The target is a bulb-type lectin domain-containing protein: MAYSAAGLVKMGSGGGFNIYFYRSLDTAATVNSAAYFNSAVDFLNVGDLIIQQQVGGSVATPTSVTAGTLMWVLSNNGTAVDVSDGTAIVVTDGD

The starting antibody Fv, numbered sequentially along each chain: VH: QVQLVQSGAEVKKPGASVKVSCKASGYTYEHDLTHWVRQAPGQGLEWMGYIVANKDYTKYNEKFKGKATMTSDTSASTAYMELSSLRSDDTAVYYCARNYEVTFILYYWGQGTTVTVSS VL: DIVMTQSPSTLSASVGDRVTITCKASQSVVYDLAWYQQKPGKAPKLLISDATTLQSGVPSRFSGSGSGTEFTLTISSLQPDDFATYFCQQANTSPYTFGQGTKLEIK

The two are predicted to dock like this:
């Protein structure tokens, strides 16, 4: 799949940057690829944090959480946005 | 809720220009986009572009570049769209609309402004 | 530009009928699709956001379904107040194009 605004939610803001949650069926590697967030250039600022979540099922009614990643918005030139590769959020249950 | 009130109907001659206003009231989110949508008589809807209210940054549908100029006055909570070099096929109802949060879906609509271009 | 094609262009139906309007996108818009209702002389009204999400104050007889390139607006039991023109719009890729509209006429 590709970027979908339905999956992007602004969770908060402060100090000149924002925190977003982004849910999709796409892998972190797809989500952190060049140009993936270009449709959001007017919402995303350099230094924003994106909490990426890969789900099974659908964005509206997820049946599982299969991956998660913390990503920085690294650049925004007004037409293209780039994000960091990110740091994984553990999704395995260790108890 | 958000209310969008547009300026009144305009009748213009070919070659003139017109500036339509869209005043927002009620609760709005920071970085809300004001979109403009055209509907020619008996026709469907055409997305023209948007302006980012507090940054004076615009994005145009290429079809309307050079025809439409979008501006805003954040102190008055008002967006503007100016149409230049009017032709008879610019006759239409022009709507302003606003998204909600970080989507381009148009949640709030103005009442529309009829622009009639006739000689 | 993503072309949004609605079918049918005109639909005649009776009160109580189940009505289905289809919207097809020339490329995937994922879930980024809205449905609007427009009555004569009035601005469009948002009915469905993100393909399936019913807006507050919209009667539950309206529902949306689909993803990717094919989407459906359904009215489960048509009421006299539902006489209007319906538009889909994709909100995925600029320019954010509309379908040509479906005029729903009540017999």
């Amino acid at each position: 799949m590709a970027y979908s605004a339905a999956g992007l939610v602004k969770m908060g803001s402060g100090g000149g940057f924002n925190i977003y949650f982004y849910r999709s069926l796409d892998t972190a590697a797809t989500v952190n690829s060049a140009a993936y967030f270009n449709s959001a250039v007017d919402f995303l600022n350099v230094g924003d944090l994106i909490i990426q979540q890969q789900v099974g099922g659908s964005v509206a009614t997820p049946t599982s959480v299969t991956a998660g990643t913390l990503m920085w918005v690294l650049s925004n030139n007004g037409t293209a946005v780039d994000v960091s590769d990110g740091t994984a959020i553990v999704v395995t249950d260790g108890d | 809720q958000v209310q969008l009130v547009q300026s009144g109907a305009e009748v213009k001659k070919p070659g003139a220009s017109v500036k339509v206003s869209c005043k927002a009231s009620g609760y709005t989110y920071e970085h809300d986009l004001t979109h403009w949508v055209r509907q020619a008589p008996g026709q469907g809807l055409e997305w023209m572009g948007y302006i980012v209210a507090n940054k004076d940054y615009t994005k145009y549908n290429e079809k309307f570049k050079g025809k439409a100029t979008m501006t805003s006055d954040t102190s008055a909570s008002t967006a503007y769209m100016e149409l230049s070099s009017l032709r008879s096929d610019d006759t239409a109802v022009y709507y302003c609309a606003r998204n909600y949060e970080v989507t381009f879906i148009l949640y709030y609509w103005g009442q529309g402004t009829t622009v009639t271009v006739s000689s | 530009d993503i072309v949004m094609t609605q079918s049918p262009s005109t639909l005649s139906a009776s009160v109580g009928d189940r009505v289905t309007i289809t919207c097809k996108a020339s490329q995937s818009v994922v879930y980024d699709l809205a449905w609007y209702q427009q009555k004569p002389g009035k601005a469009p009204k948002l009915l469905i956001s993100d393909a399936t999400t019913l807006q507050s104050g919209v009667p539950s007889r309206f529902s949306g379904s689909g993803s990717g390139t094919e989407f459906t607006l359904t009215i489960s039991s048509l009421q006299p107040d539902d006489f209007a023109t319906y538009f889909c719009q994709q909100a995925n890729t600029s320019p954010y194009t509309f379908g040509q509209g479906t005029k729903l006429e009540i017999k």

All structures and outcomes here came from comparing computed predictions, and none was measured.

The first mutant combined heavy Asn99→Arg and Phe104→Tyr in CDR-H3. Heavy Asn99 only grazed target Phe43, while heavy Phe104 packed against it. Of the two designs, the starting one was the better predicted binder, so it remained the working design. The mutant could not be placed confidently on the target. A charge or hydroxyl may have been unwelcome beside that phenyl ring, but the mutations were not tested separately.

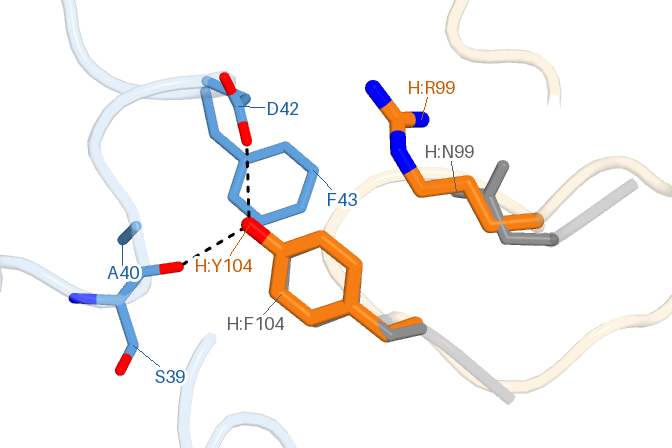
Heavy Asn99→Arg and Phe104→Tyr near target Ser39, Ala40, Asp42 and Phe43, with old side chains gray, new ones orange and target residues blue. Here and below, any dashes link polar atoms that lie close in one sampled model; a bond that most other predictions lack is treated as absent in the text.

Heavy Leu33→Ala shortened a CDR-H1 side chain that also rested on target Phe43. Relative to the working design, it weakened the predicted association and was dropped. No reliable pose emerged, though a methyl group was probably too short to cover the ring as leucine had.

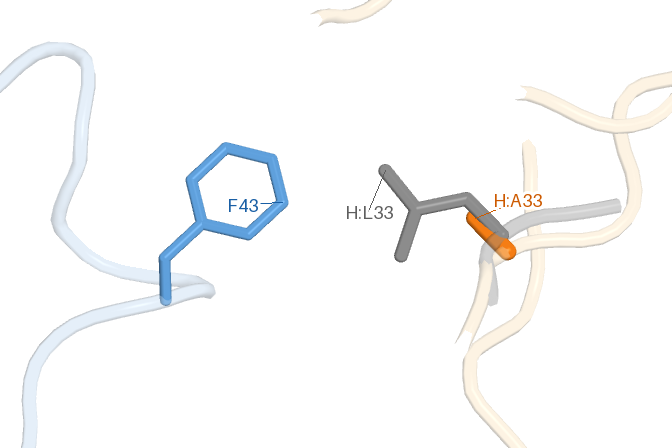
Heavy Leu33→Ala beside target Phe43.

Heavy Tyr50→Ser and Tyr57→Arg came together in CDR-H2, where the first tyrosine hydrogen-bonded to target Asp42 and the second lay against it. Predicted affinity rose, and this mutant became the working design. Heavy Ser50 made no lasting contact, but heavy Arg57 formed a salt bridge with target Asp42, hydrogen-bonded to the backbone of target Val41 and touched target Gly78. Elsewhere, heavy Leu33, Lys55 and Val102 picked up target Asp42, Asn45 and Tyr20, respectively, while light Val30 and Tyr31 let go of target Met1. Pairing a positive charge with the carboxylate probably outweighed the lost tyrosine hydrogen bond.

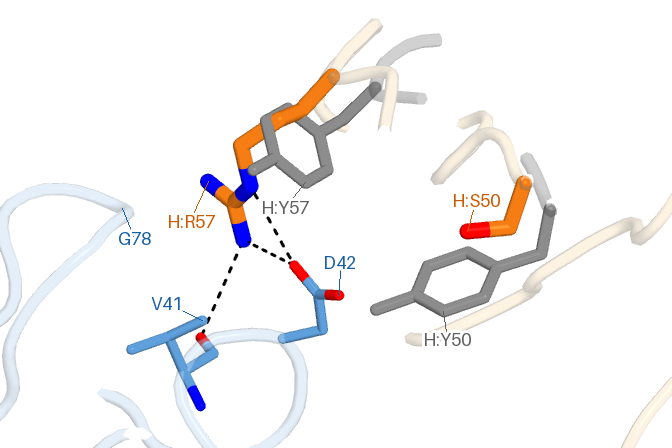
Heavy Tyr50→Ser and Tyr57→Arg with target Val41, Asp42 and Gly78.

The next mutant paired heavy Glu30→Ser in CDR-H1 with heavy Arg57→Asn. The glutamate had no steady partner at this stage, whereas the arginine engaged target Val41, Asp42 and Gly78. With these mutations, predicted binding went down, and neither was kept. Heavy Ser30 found no partner either, and heavy Asn57 offered only a hydrogen bond to target Asp42. Losing arginine's charge and reach seemed the likelier cause, although the serine could have contributed.

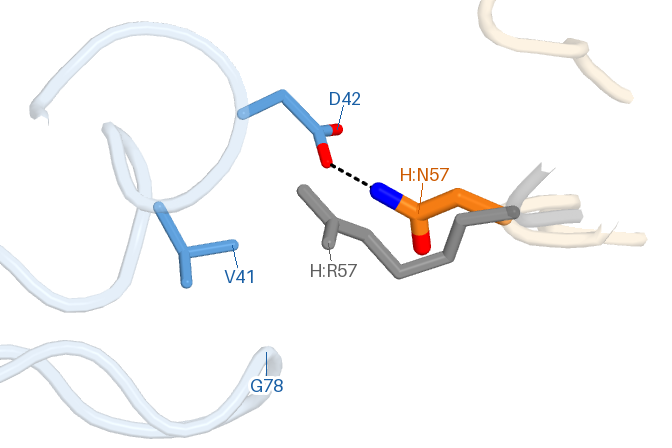
Heavy Arg57→Asn with target Val41, Asp42 and Gly78.

Light Asp32→Met in CDR-L1 was tried with light Asp50→Tyr in CDR-L2. Light Asp32 sat against target Ser4 and Ala5, hydrogen-bonding to that serine and to the backbone of target Ala5 and Ala6. Light Asp50 leaned on target Ala6. The predicted verdict was a severely impaired binder, and the pair was discarded. There was no trustworthy pose to inspect. Those target alanines lie at the start of a helix, where exposed backbone NH groups generally welcome a carboxylate, and methionine was probably a poor substitute.

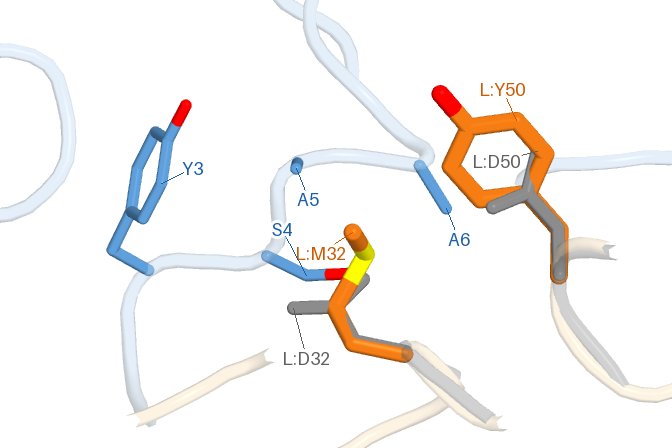
Light Asp32→Met and Asp50→Tyr, overlaid on the working design's pose, with target Tyr3, Ser4, Ala5 and Ala6.

Light Asp32→Arg then changed only the aspartate that held target Ser4, Ala5 and Ala6. Between this mutant and the working design, the prediction favored the working design by a wide margin. The mutant's placement was uncertain, but a long, positive hydrogen-bond donor would be ill suited to a site that had accommodated a short, negative acceptor.

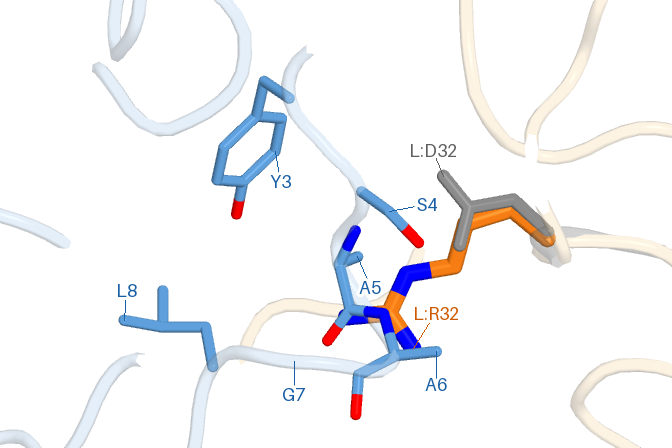
Light Asp32→Arg, overlaid on the working design's pose, with target Tyr3 through Leu8.

Light Asp50→Trp put a large ring in place of the aspartate touching target Ala6. Compared with the working design, it weakened the modelled association and was set aside. The tryptophan covered target Ala5 and Ala6, and light Asn92 gained a backbone hydrogen bond with target Ser39. However, light Asp32 lost its packing against target Ala5 and its bond to the target Ala6 backbone, and heavy Arg57 left target Gly78. The added bulk may have disturbed better interactions than it supplied.

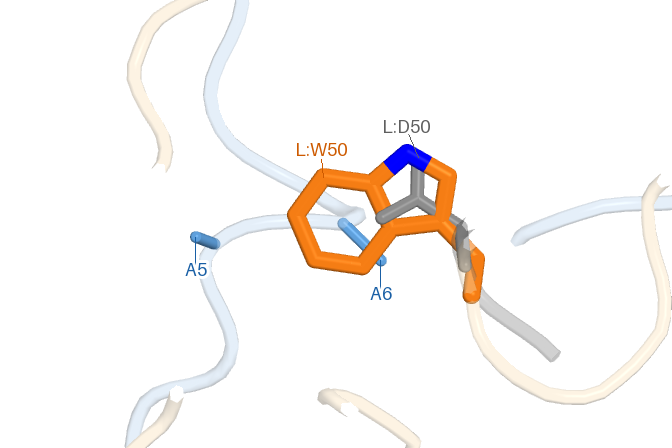
Light Asp50→Trp beside target Ala5 and Ala6.

Heavy Ser50→Tyr returned the original residue to a position where serine had no stable contact. Computed affinity climbed above that of the working design, and the mutation was carried forward. The tyrosine both hydrogen-bonded to target Asp42 and packed against it, while heavy Leu33 lost touch with that residue. Tyrosine's length apparently delivered a hydroxyl where serine could not. This also isolated heavy Tyr57→Arg, now the only difference from the start, as a predicted gain in its own right.

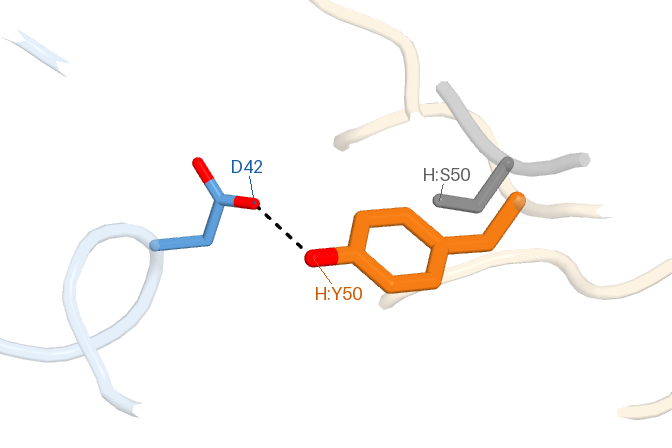
Heavy Ser50→Tyr beside target Asp42.

Heavy Val52→Asn altered a CDR-H2 residue whose nonpolar side chain lay against target Asp42. With this mutation, expected binding went up, and it joined the working design. Asparagine kept the packing and added a hydrogen bond to the same aspartate. Heavy Glu30 also gained a hydrogen bond to target Asn45, and heavy Leu33 regained target Asp42. A small amide probably suited the carboxylate because it could replace a bond to water lost on binding, which valine could not.

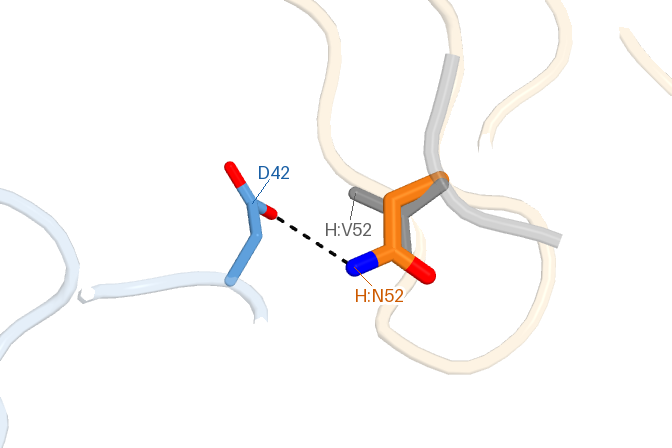
Heavy Val52→Asn beside target Asp42.

Heavy Val102→Phe enlarged a CDR-H3 residue nestled against target Leu8 and Phe43. The computed verdict was a poorer binder, so valine stayed. The new ring contacted target Lys10, Tyr20 and Phe43 but not Leu8, and heavy Thr103 settled against target Ala5. Meanwhile, heavy Glu30 lost a salt bridge to target Lys10 and a hydrogen bond to target Asn18, and heavy His31 lost its hydrogen bond to that lysine. The ring seemed to have intruded on a useful polar network.

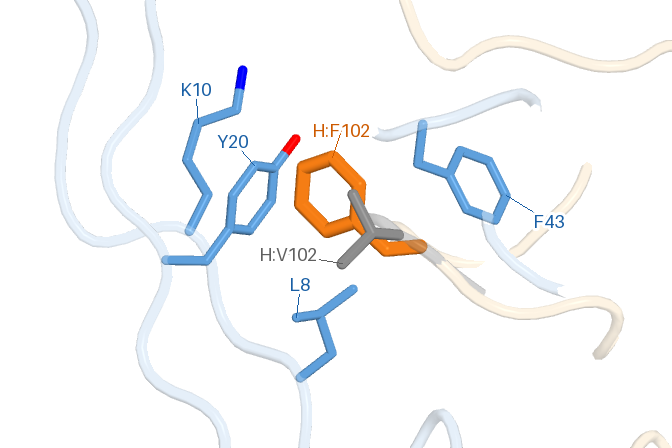
Heavy Val102→Phe among target Leu8, Lys10, Tyr20 and Phe43.

Light Val30→Ile added a carbon to a CDR-L1 side chain resting on target Ser4. Neither the mutant nor the working design stood out as the better predicted binder, and valine was retained. Isoleucine kept the contact and also reached target Ala2, but a little extra packing so near the target's N-terminus apparently counted for little.

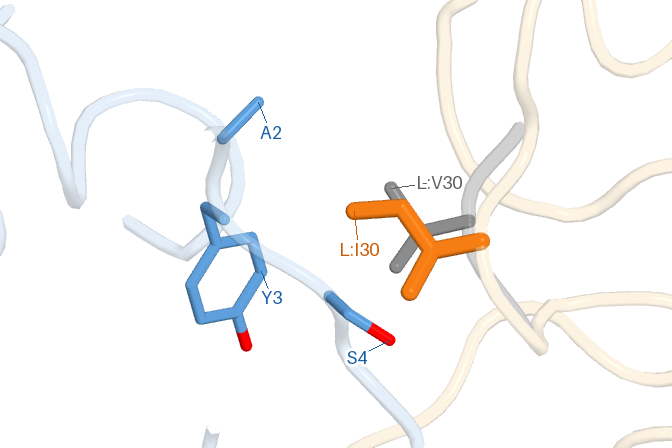
Light Val30→Ile with target Ala2, Tyr3 and Ser4.

Heavy Leu33→Met was combined with heavy Thr103→Val in CDR-H3. The leucine lay against target Asp42 and Phe43, while the threonine only brushed target Ala5 and Phe43. Relative to the working design, the pair greatly weakened the predicted association and was rejected. Methionine kept leucine's partners, valine packed against target Ala5, and heavy Lys55 gained contacts with target Asp42 and the target Leu44 backbone. Hydrogen bonds disappeared from heavy Glu30 to target Asn18 and Asn45, and from heavy His31 to target Lys10. Disturbance of CDR-H1 may have mattered, but the contacts did not clearly explain so large a drop or single out either mutation.

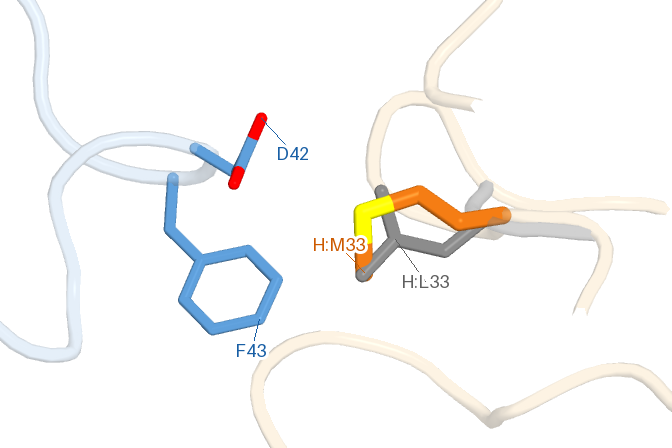
Heavy Leu33→Met beside target Asp42 and Phe43.

Another mutant carried heavy Phe104→Met and light Asp32→Thr, replacing a ring that met target Phe43 and the carboxylate bonded to target Ser4, Ala5 and Ala6. Its predicted affinity fell below that of the working design, which was kept. Methionine still reached target Phe43, but threonine only skimmed the aspartate's former partners. The missing hydrogen bonds were the more visible explanation, though a cost from losing the aromatic ring could not be excluded.

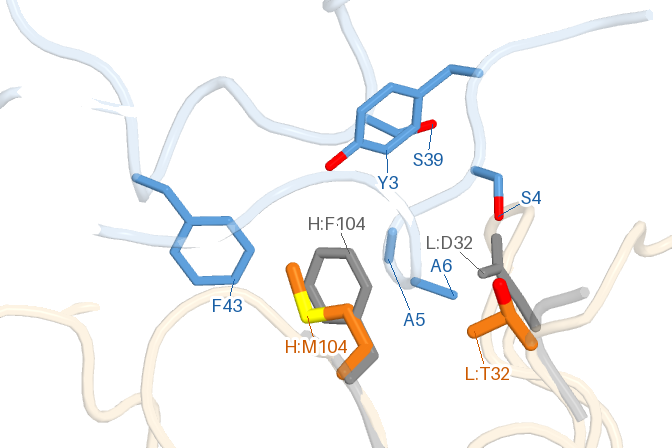
Heavy Phe104→Met and light Asp32→Thr with target Tyr3 through Ala6, Ser39 and Phe43.

Heavy Asn52→Glu replaced the amide that touched and hydrogen-bonded to target Asp42. With glutamate there, modelled binding went down sharply, so asparagine remained. No dependable pose was obtained. Repulsion between neighboring carboxylates was a plausible cause, consistent with the predicted order at this position: asparagine first, nonpolar valine next and the acid last.

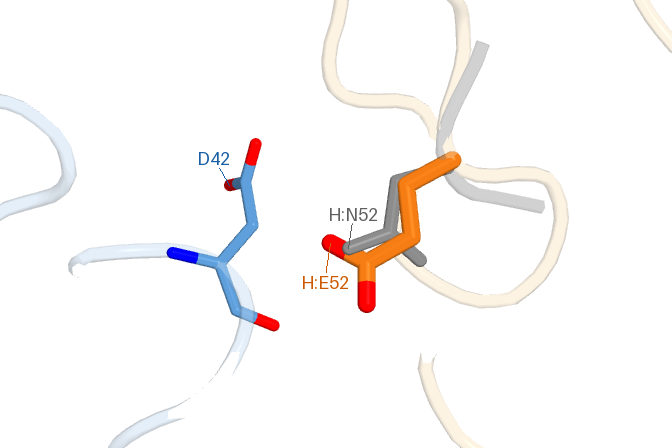
Heavy Asn52→Glu beside target Asp42.

Light Asp50→Met swapped the aspartate against target Ala6 for a flexible, nonpolar side chain. The verdict was a weaker predicted binder, and it was not adopted. Methionine contacted target Ala5 and Ala6, heavy Thr103 reached target Ala5, and light Tyr31 reached target Ala6. As with tryptophan, though, light Asp32 lost its packing against target Ala5, suggesting that larger residues here unsettled that neighboring aspartate.

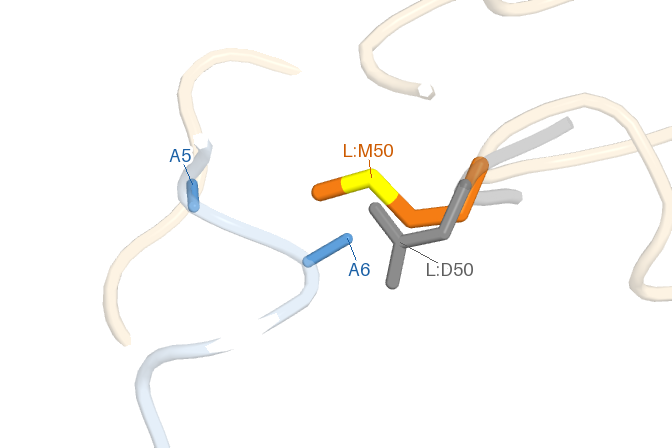
Light Asp50→Met beside target Ala5 and Ala6.

The best design overall differed from the start by heavy Val52→Asn and Tyr57→Arg: VH: QVQLVQSGAEVKKPGASVKVSCKASGYTYEHDLTHWVRQAPGQGLEWMGYINANKDRTKYNEKFKGKATMTSDTSASTAYMELSSLRSDDTAVYYCARNYEVTFILYYWGQGTTVTVSS VL: DIVMTQSPSTLSASVGDRVTITCKASQSVVYDLAWYQQKPGKAPKLLISDATTLQSGVPSRFSGSGSGTEFTLTISSLQPDDFATYFCQQANTSPYTFGQGTKLEIK

It was predicted to bind far better than the starting design, with moderate confidence in the modelled interface.

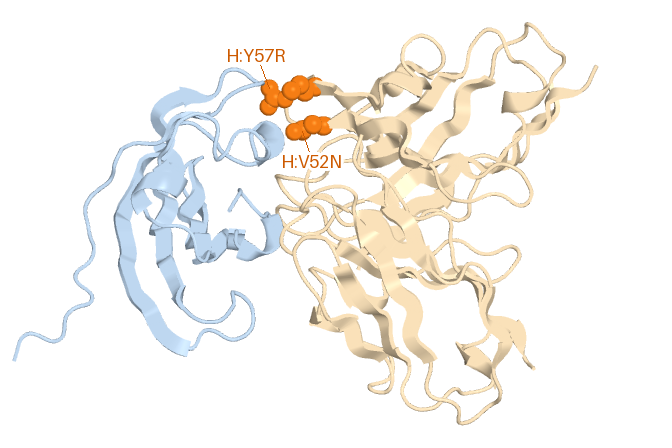
The whole final complex, with the target pale blue, the binder pale orange and the side chains that differ from the start as orange spheres.

Taken together, the predictions favored surrounding target Asp42 with hydrogen-bond donors and positive charge: tyrosine at heavy 50, asparagine at heavy 52 and arginine at heavy 57. Next to it, target Phe43 was best served by hydrophobic cover from heavy Leu33, a compact Val102 and Phe104, although the last was never changed alone. At target Ser4 through Ala6, they favored the short carboxylate of light Asp32, with light Asp50 left small. They also appeared to favor preserving the polar links from heavy Glu30 and His31 around target Lys10, Asn18 and Asn45, though that evidence was indirect.

The changes they argued against were an acid at heavy 52, shrinking heavy 33, an aromatic ring at heavy 102, bulk at light 50 and giving up the aspartate at light 32. Extra packing brought no predicted benefit where it came at the expense of established hydrogen bonds.